# Side-chain changes in a minibinder against a bacterial ABM domain-containing protein

The starting design was an 89-residue minibinder that laid two helices against a mostly helical patch of its target, a bacterial ABM domain-containing protein. All structures and outcomes here were predicted by computation rather than measured.

Target sequence: MNQPAREQITLVEVLELTAPFEVFTAIIEAAARRLETEGVSTLLGVRFYGRPGDTEVGAVITFANASQVMDHIRMISGWPEFKALLGAAKPIDVRVYGKLGEDAHAWLRTMNVVSKVFENPVAGFVR

Starting binder: SEEIPEEFVENRYAFMLFMAKKGELTKENVRKHQDTVFPGDKKKRVLMMDLLLKRVKKELKKKLSKEDKKNLKLLEKVFKEMKEEFKKE

This is the structural model for those sequences.
Amino acid sequence: MNQPAREQITLVEVLELTAPFEVFTAIIEAAARRLETEGVSTLLGVRFYGRPGDTEVGAVITFANASQVMDHIRMISGWPEFKALLGAAKPIDVRVYGKLGEDAHAWLRTMNVVSKVFENPVAGFVR
Amino acid sequence: SEEIPEEFVENRYAFMLFMAKKGELTKENVRKHQDTVFPGDKKKRVLMMDLLLKRVKKELKKKLSKEDKKNLKLLEKVFKEMKEEFKKE
Repeated sequence: MNQPAREQITLVEVLELTAPFEVFTAIIEAAARRLETEGVSTLLGVRFYGRPGDTEVGAVITFANASQVMDHIRMISGWPEFKALLGAAKPIDVRVYGKLGEDAHAWLRTMNVVSKVFENPVAGFVR
Repeated sequence: SEEIPEEFVENRYAFMLFMAKKGELTKENVRKHQDTVFPGDKKKRVLMMDLLLKRVKKELKKKLSKEDKKNLKLLEKVFKEMKEEFKKE
């Protein structure tokens, strides 16, 4: 198993919408555009999934390592796009893949949404 | 306590401003949001409108583009109207 496969962190989330789907998608499109145009390097990627009319949407967020998780949260905490996202949806289920640092665990614990944690990588590869 | 944390107000302000920018800020959409966040709590709905109005007025004191000022004036109008409607309930 190569080093990236050992170190990557993936969060798989379900978000409950408190806004119309189209408003939520406009917010996440603005956030994703800002992440790309500003060359943000505190995550490997983020993907959102849903359909018009859904009240829940899925998110997959990947980080290169545990230290990136809190670095990313601290960096985006003041962003209008991130604040708007927190106003439009709330996480209701989070599954963690990889070993988080204590500060990231503490941050996630405040929301009380973590349903499963799989800390120990056993096999795989990342290109 | 009757207090709403400042961070909670800031997040709602950012969301409502984004709705205004997308042409989606209506009394109906504000009511749906407030009913979801404060179910059965008229007092907190009124308080939230007051806090959002204060936040909008703070922003209106800054040097703003014509578009930003237009959106903030729309927020101010809608929040004032919704505050009065919630008070009557």

Helix 1 supplied most of the interface. Binder F15 sat among target A19, I27, G87 and A88, and binder F18 lay against target A26, I27 and A30. Binder E10, N11 and A14 gathered around target K83, while binder K22 and E24 touched target A26 and V23, respectively. From helix 2, binder H33 hydrogen-bonded to the backbone of target G87, and binder T36 rested on target T18. Every mutation below was made in the binder.

## Step 1: E10W

Against the target, the E10W variant was predicted to perform worse than the starting design. Binder E10 had leaned on target K83 and formed a salt bridge with it. Tryptophan could offer no such charge pairing, which may be why the variant had no reliable placement on the target.

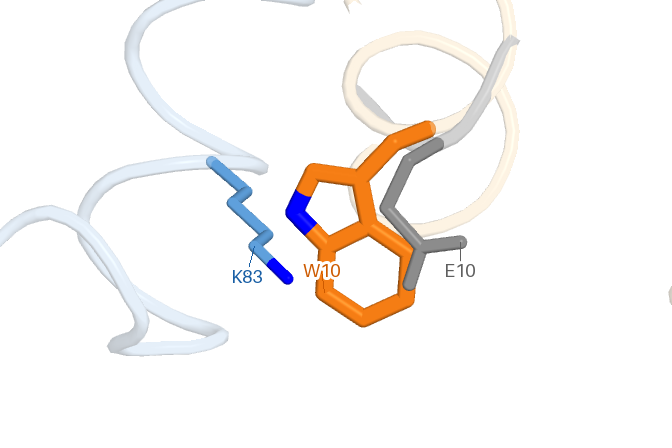
E10W overlaid on the earlier pose near target K83, with the old side chain gray, the new one orange and target residues blue. Throughout, dashed lines are the polar contacts of just the one model drawn; only those that persist from model to model count as bonds in the text.

## Step 2: E10Y

Applied to the starting binder, E10Y was predicted to be detrimental to binding. The bound arrangement was again uncertain. Tyrosine's hydroxyl can hydrogen-bond, but it was apparently a poor substitute for a carboxylate beside target K83.

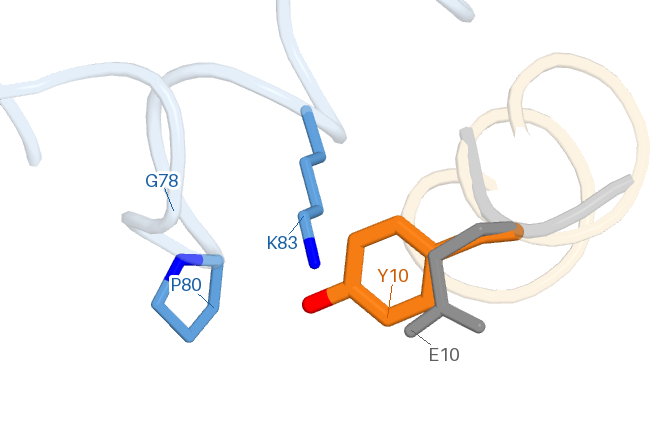
E10Y overlaid on the earlier pose, with target G78, P80 and K83.

## Step 3: A14I

Modelled binding deteriorated after A14I. The methyl of binder A14, on helix 1, had fitted against target K83 and A84, whereas the isoleucine variant could not be placed with confidence. A bulky, branched side chain probably needed more room than these helices left between them.

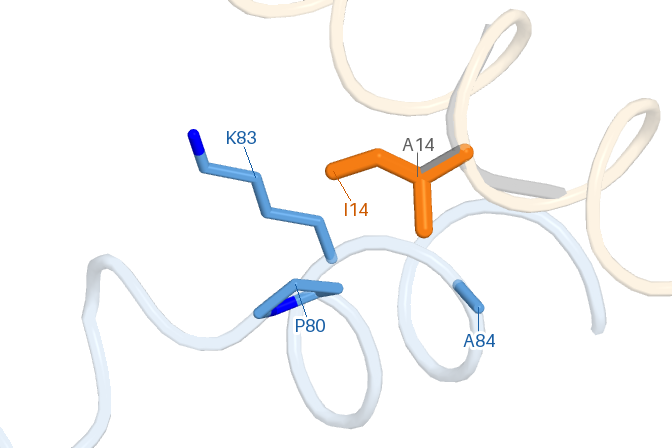
A14I superimposed on the earlier pose, beside target P80, K83 and A84.

## Step 4: N11S

With N11S, the predicted association seemed to weaken. Binder N11, on helix 1, had touched target K83 and L86. Serine may have been too short to do the same, though there was no dependable complex to inspect. The starting design remained the best so far.

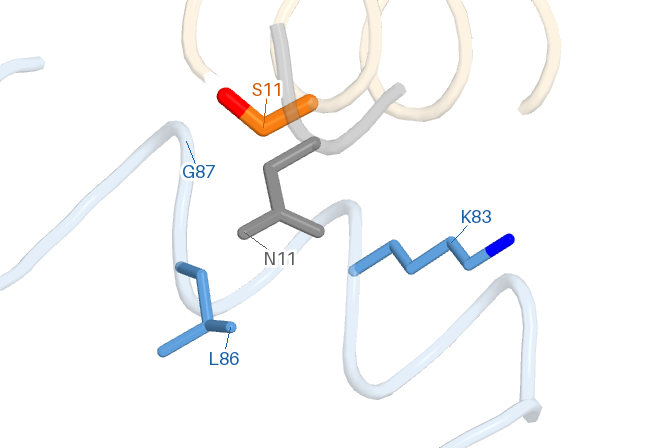
N11S with target K83, L86 and G87.

## Step 5: V37Y

The V37Y variant performed better in the predictions than the best design so far. Binder V37, on helix 2, had made no consistent contact with the target. Tyrosine reached target T18, in a loop, lying against it and forming a hydrogen bond. The added reach and polar tip likely gave helix 2 another anchor, and V37Y was carried forward.

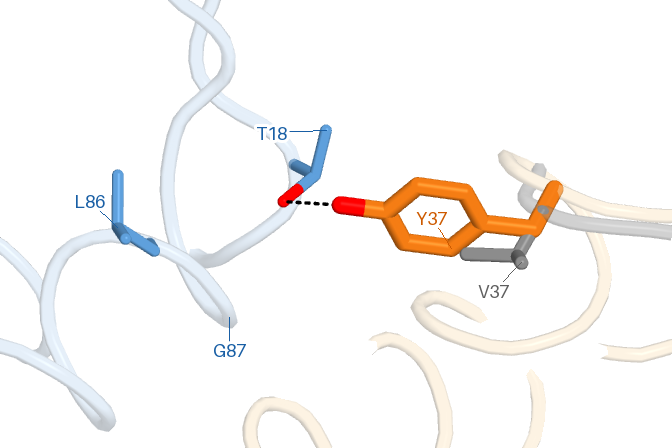
V37Y with target T18, L86 and G87.

## Step 6: N11Q

Added to the V37Y design, N11Q was predicted to harm binding. Here binder N11 touched only target L86. Glutamine reached target K83 as well, but binder E10 stopped packing against that lysine. The extra methylene may have gained its contact at a neighbour's expense.

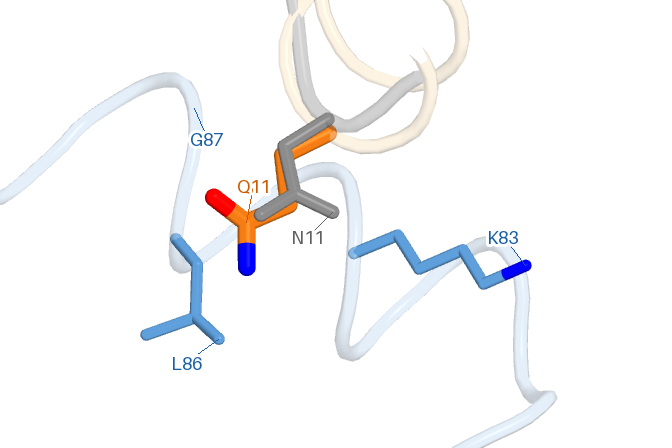
N11Q beside target K83, L86 and G87.

## Step 7: A14D

Computed binding deteriorated sharply after A14D, and no convincing complex emerged. Target K83 might have seemed a natural partner for aspartate, but the alanine had sat closely against both it and target A84. Stripping water from a carboxylate in so snug a spot was probably costly.

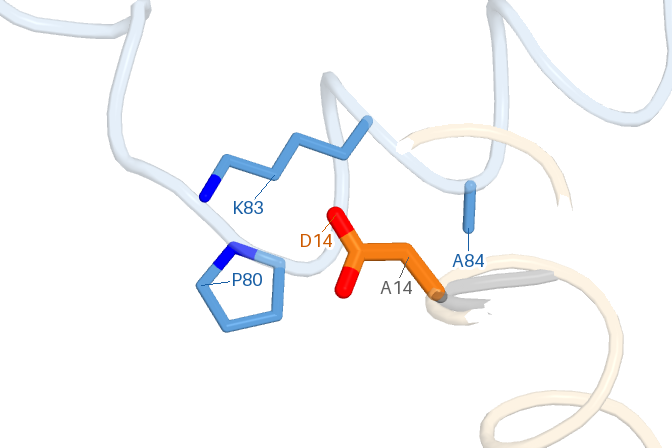
A14D overlaid on the earlier pose, with target P80, K83 and A84.

## Step 8: R12T

With R12T, the modelled association seemed to weaken greatly. In the V37Y design, binder R12 on helix 1 donated a hydrogen bond to the backbone of target L86. The threonine variant had no trustworthy placement. Losing that bond, or introducing a small polar residue that favors helices less, could have contributed, but the cause was unresolved.

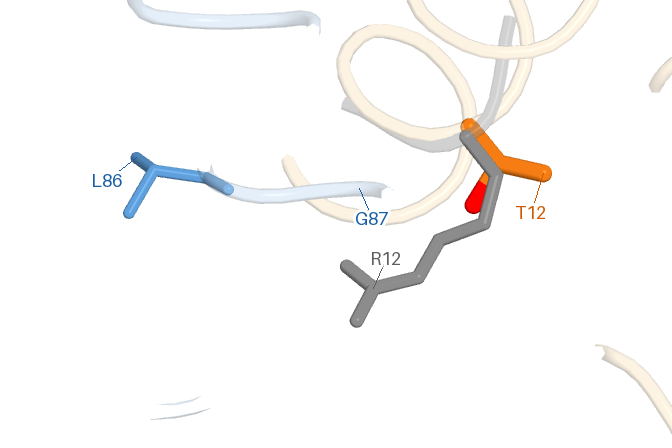
R12T near target L86 and G87.

## Step 9: E10Y

The E10Y variant, this time built on V37Y, was predicted to perform far worse than the best design so far. The salt bridge to target K83 was removed, and the binder's position became uncertain. The added contact on helix 2 evidently did not make a ring acceptable here.

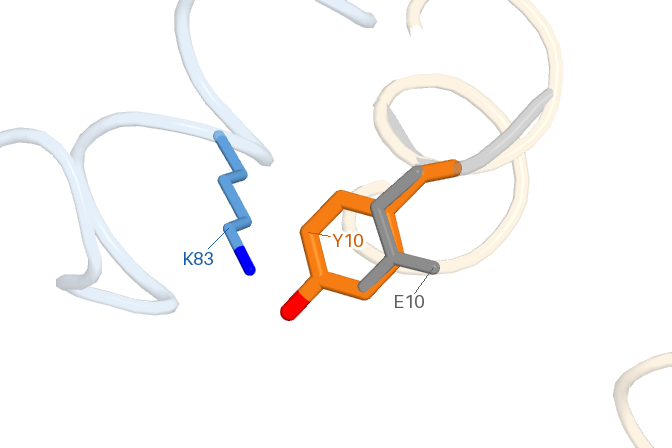
E10Y superimposed on the V37Y design's pose, with target K83.

## Step 10: T36Y

Applied to the V37Y binder, T36Y was predicted to be highly beneficial for binding. Binder T36 had touched only target T18. Tyrosine kept that contact and extended to target E16, on a strand, both lying against it and hydrogen-bonding to it. A phenolic hydroxyl is a good donor to a carboxylate, and together with the ring's broader surface it plausibly explained the gain. T36Y+V37Y became the best design so far.

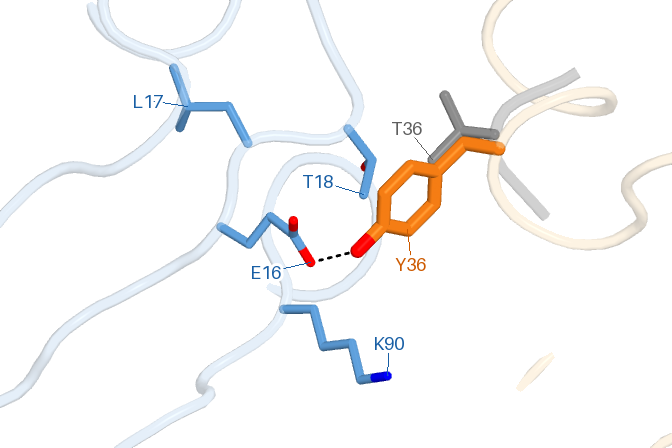
T36Y with target E16, L17, T18 and K90.

## Step 11: N11I

Predicted binding fell steeply after N11I. Like the asparagine, isoleucine touched target K83 and L86, and binder F18 even gained a contact with target A84. However, binder E10 lost its salt bridge to target K83, and binder R12 its hydrogen bond to target L86. The branched side chain may have shifted helix 1 enough to break both.

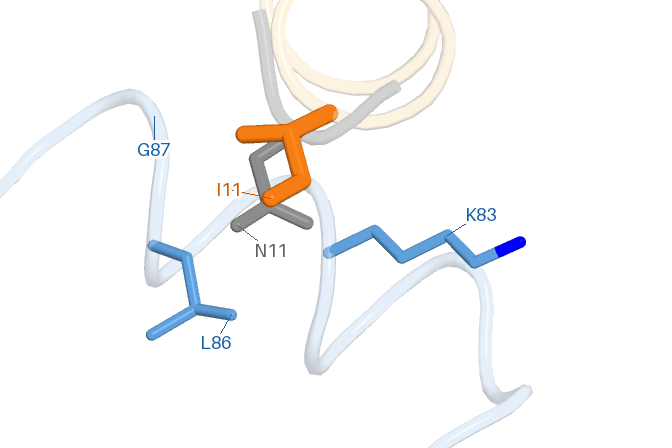
N11I alongside target K83, L86 and G87.

## Step 12: Y37H

With Y37H, the computed association appeared much weaker. Histidine still rested on target T18 but made no hydrogen bond to it, presumably because it was shorter than tyrosine. Helix 1 was affected too: binder N11 lost contact with target K83, and binder R12 lost its bond to the target L86 backbone.

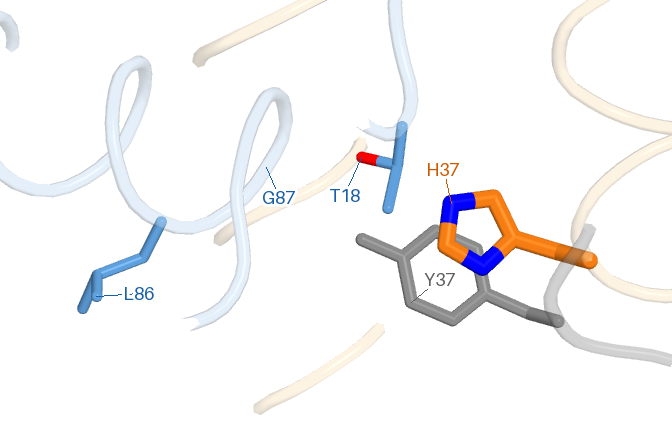
Y37H beside target T18, L86 and G87.

## Step 13: N11D

The N11D variant fared far worse in the predictions than the best design so far. Aspartate kept the contact with target L86 but not with target K83. Binder E10 also stopped packing against that lysine, and binder R12 lost its hydrogen bond to the target backbone. Since aspartate and asparagine are nearly the same shape, the likely cause was the missing amide donor or a second negative charge next to binder E10.

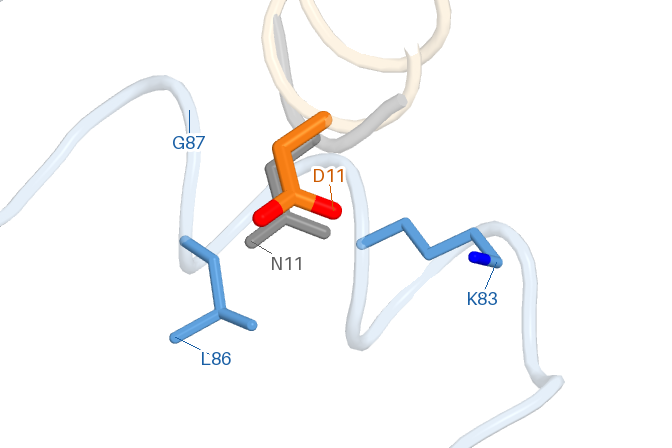
N11D near target K83, L86 and G87.

## Step 14: Y37L

In the T36Y+V37Y binder, Y37L was predicted to be severely detrimental to binding, and it left no well-defined complex. Leucine had neither the ring nor the hydroxyl of the tyrosine that had engaged target T18, suggesting that hydrophobic bulk alone was insufficient.

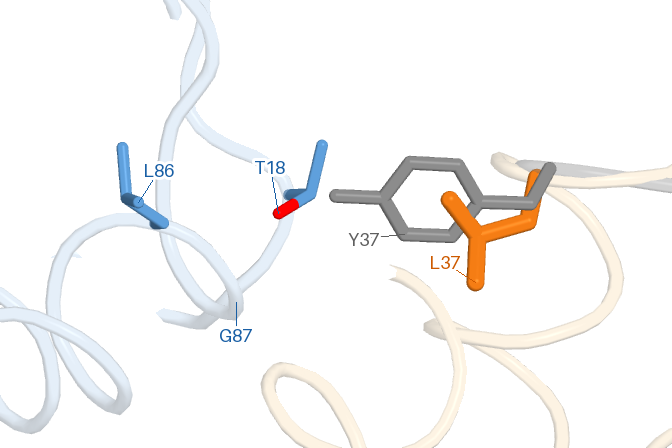
Y37L alongside target T18, L86 and G87.

## Step 15: E10F

Modelled binding deteriorated greatly after E10F. Phenylalanine could not replace the salt bridge to target K83, and the variant's docking was unreliable. Every aromatic tried here had now fared poorly, though these mutations did not separate lost charge from added bulk.

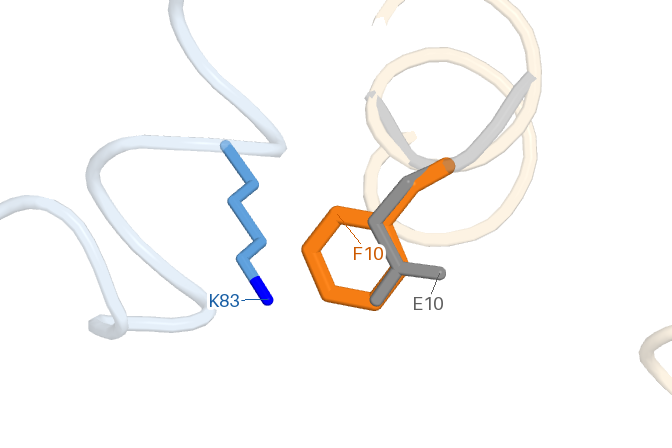
E10F overlaid on the earlier pose, next to target K83.

## Step 16: A14G

With A14G, the predicted association seemed far poorer, and the binder had no secure placement. Glycine removed the methyl that had met target K83 and A84, and it may also have loosened helix 1. Alanine had thus outperformed a larger, a charged and a smaller replacement.

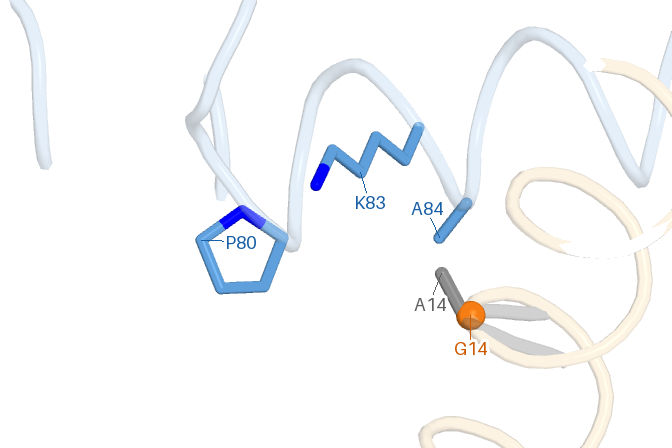
A14G superimposed on the earlier pose, with target P80, K83 and A84.

## Step 17: R12I

Against the target, the R12I variant was predicted to perform better than the best design so far, and it was kept. The contacts did not explain this. Isoleucine gave up the hydrogen bond to target L86 and only grazed target G87, while binder E10 lost both its packing and its salt bridge with target K83. Neither polar link was therefore indispensable in this background, a reason for caution in blaming earlier setbacks on their loss alone.

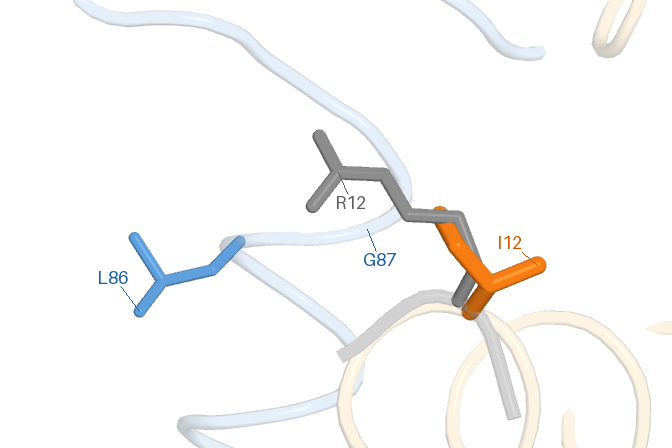
R12I with target L86 and G87.

## The design with R12I+T36Y+V37Y

The best design overall carried R12I+T36Y+V37Y. It had a confidently modelled interface and was predicted to bind far better than the start.

Final binder: SEEIPEEFVENIYAFMLFMAKKGELTKENVRKHQDYYFPGDKKKRVLMMDLLLKRVKKELKKKLSKEDKKNLKLLEKVFKEMKEEFKKE

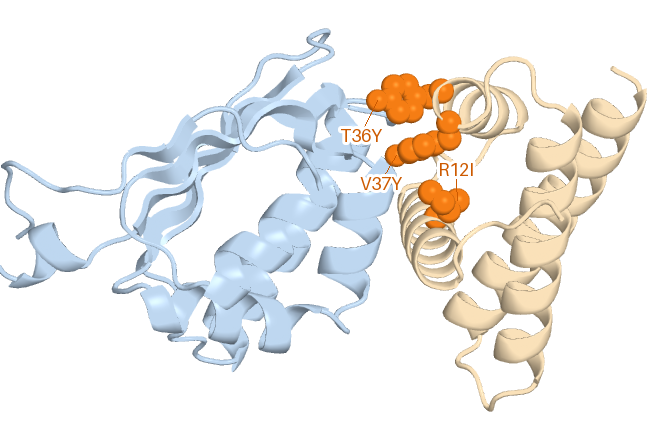
The whole final complex, with the target pale blue, the binder pale orange and the R12I+T36Y+V37Y side chains as orange spheres.

## What this target wanted from a binder

The predictions favored tyrosines at binder positions 36 and 37, where long rings could both pack and hydrogen-bond. In the final complex, binder Y36 bonded to target E16 and lay against target T18 and K90, while binder Y37 bonded to target T18. Histidine and leucine were much poorer at position 37.

Binder F15 and F18 covered the hydrophobic patch around target I27, binder H33 held the backbone of target G87, and binder E24 touched target V23. None was mutated, so their importance was inferred from structure alone.

Near target K83, the predictions favored the small alanine at binder position 14 over isoleucine, aspartate or glycine, and the compact, neutral asparagine at 11 over serine, glutamine, isoleucine or aspartate. Glutamate at 10 outperformed every aromatic tried, although its salt bridge was absent at the end. At 12, isoleucine was favored and threonine disfavored, in different backgrounds and for unclear reasons. Overall, the predictions favored adding hydrogen-bonding aromatics toward target E16 and T18 while avoiding extra bulk around target K83.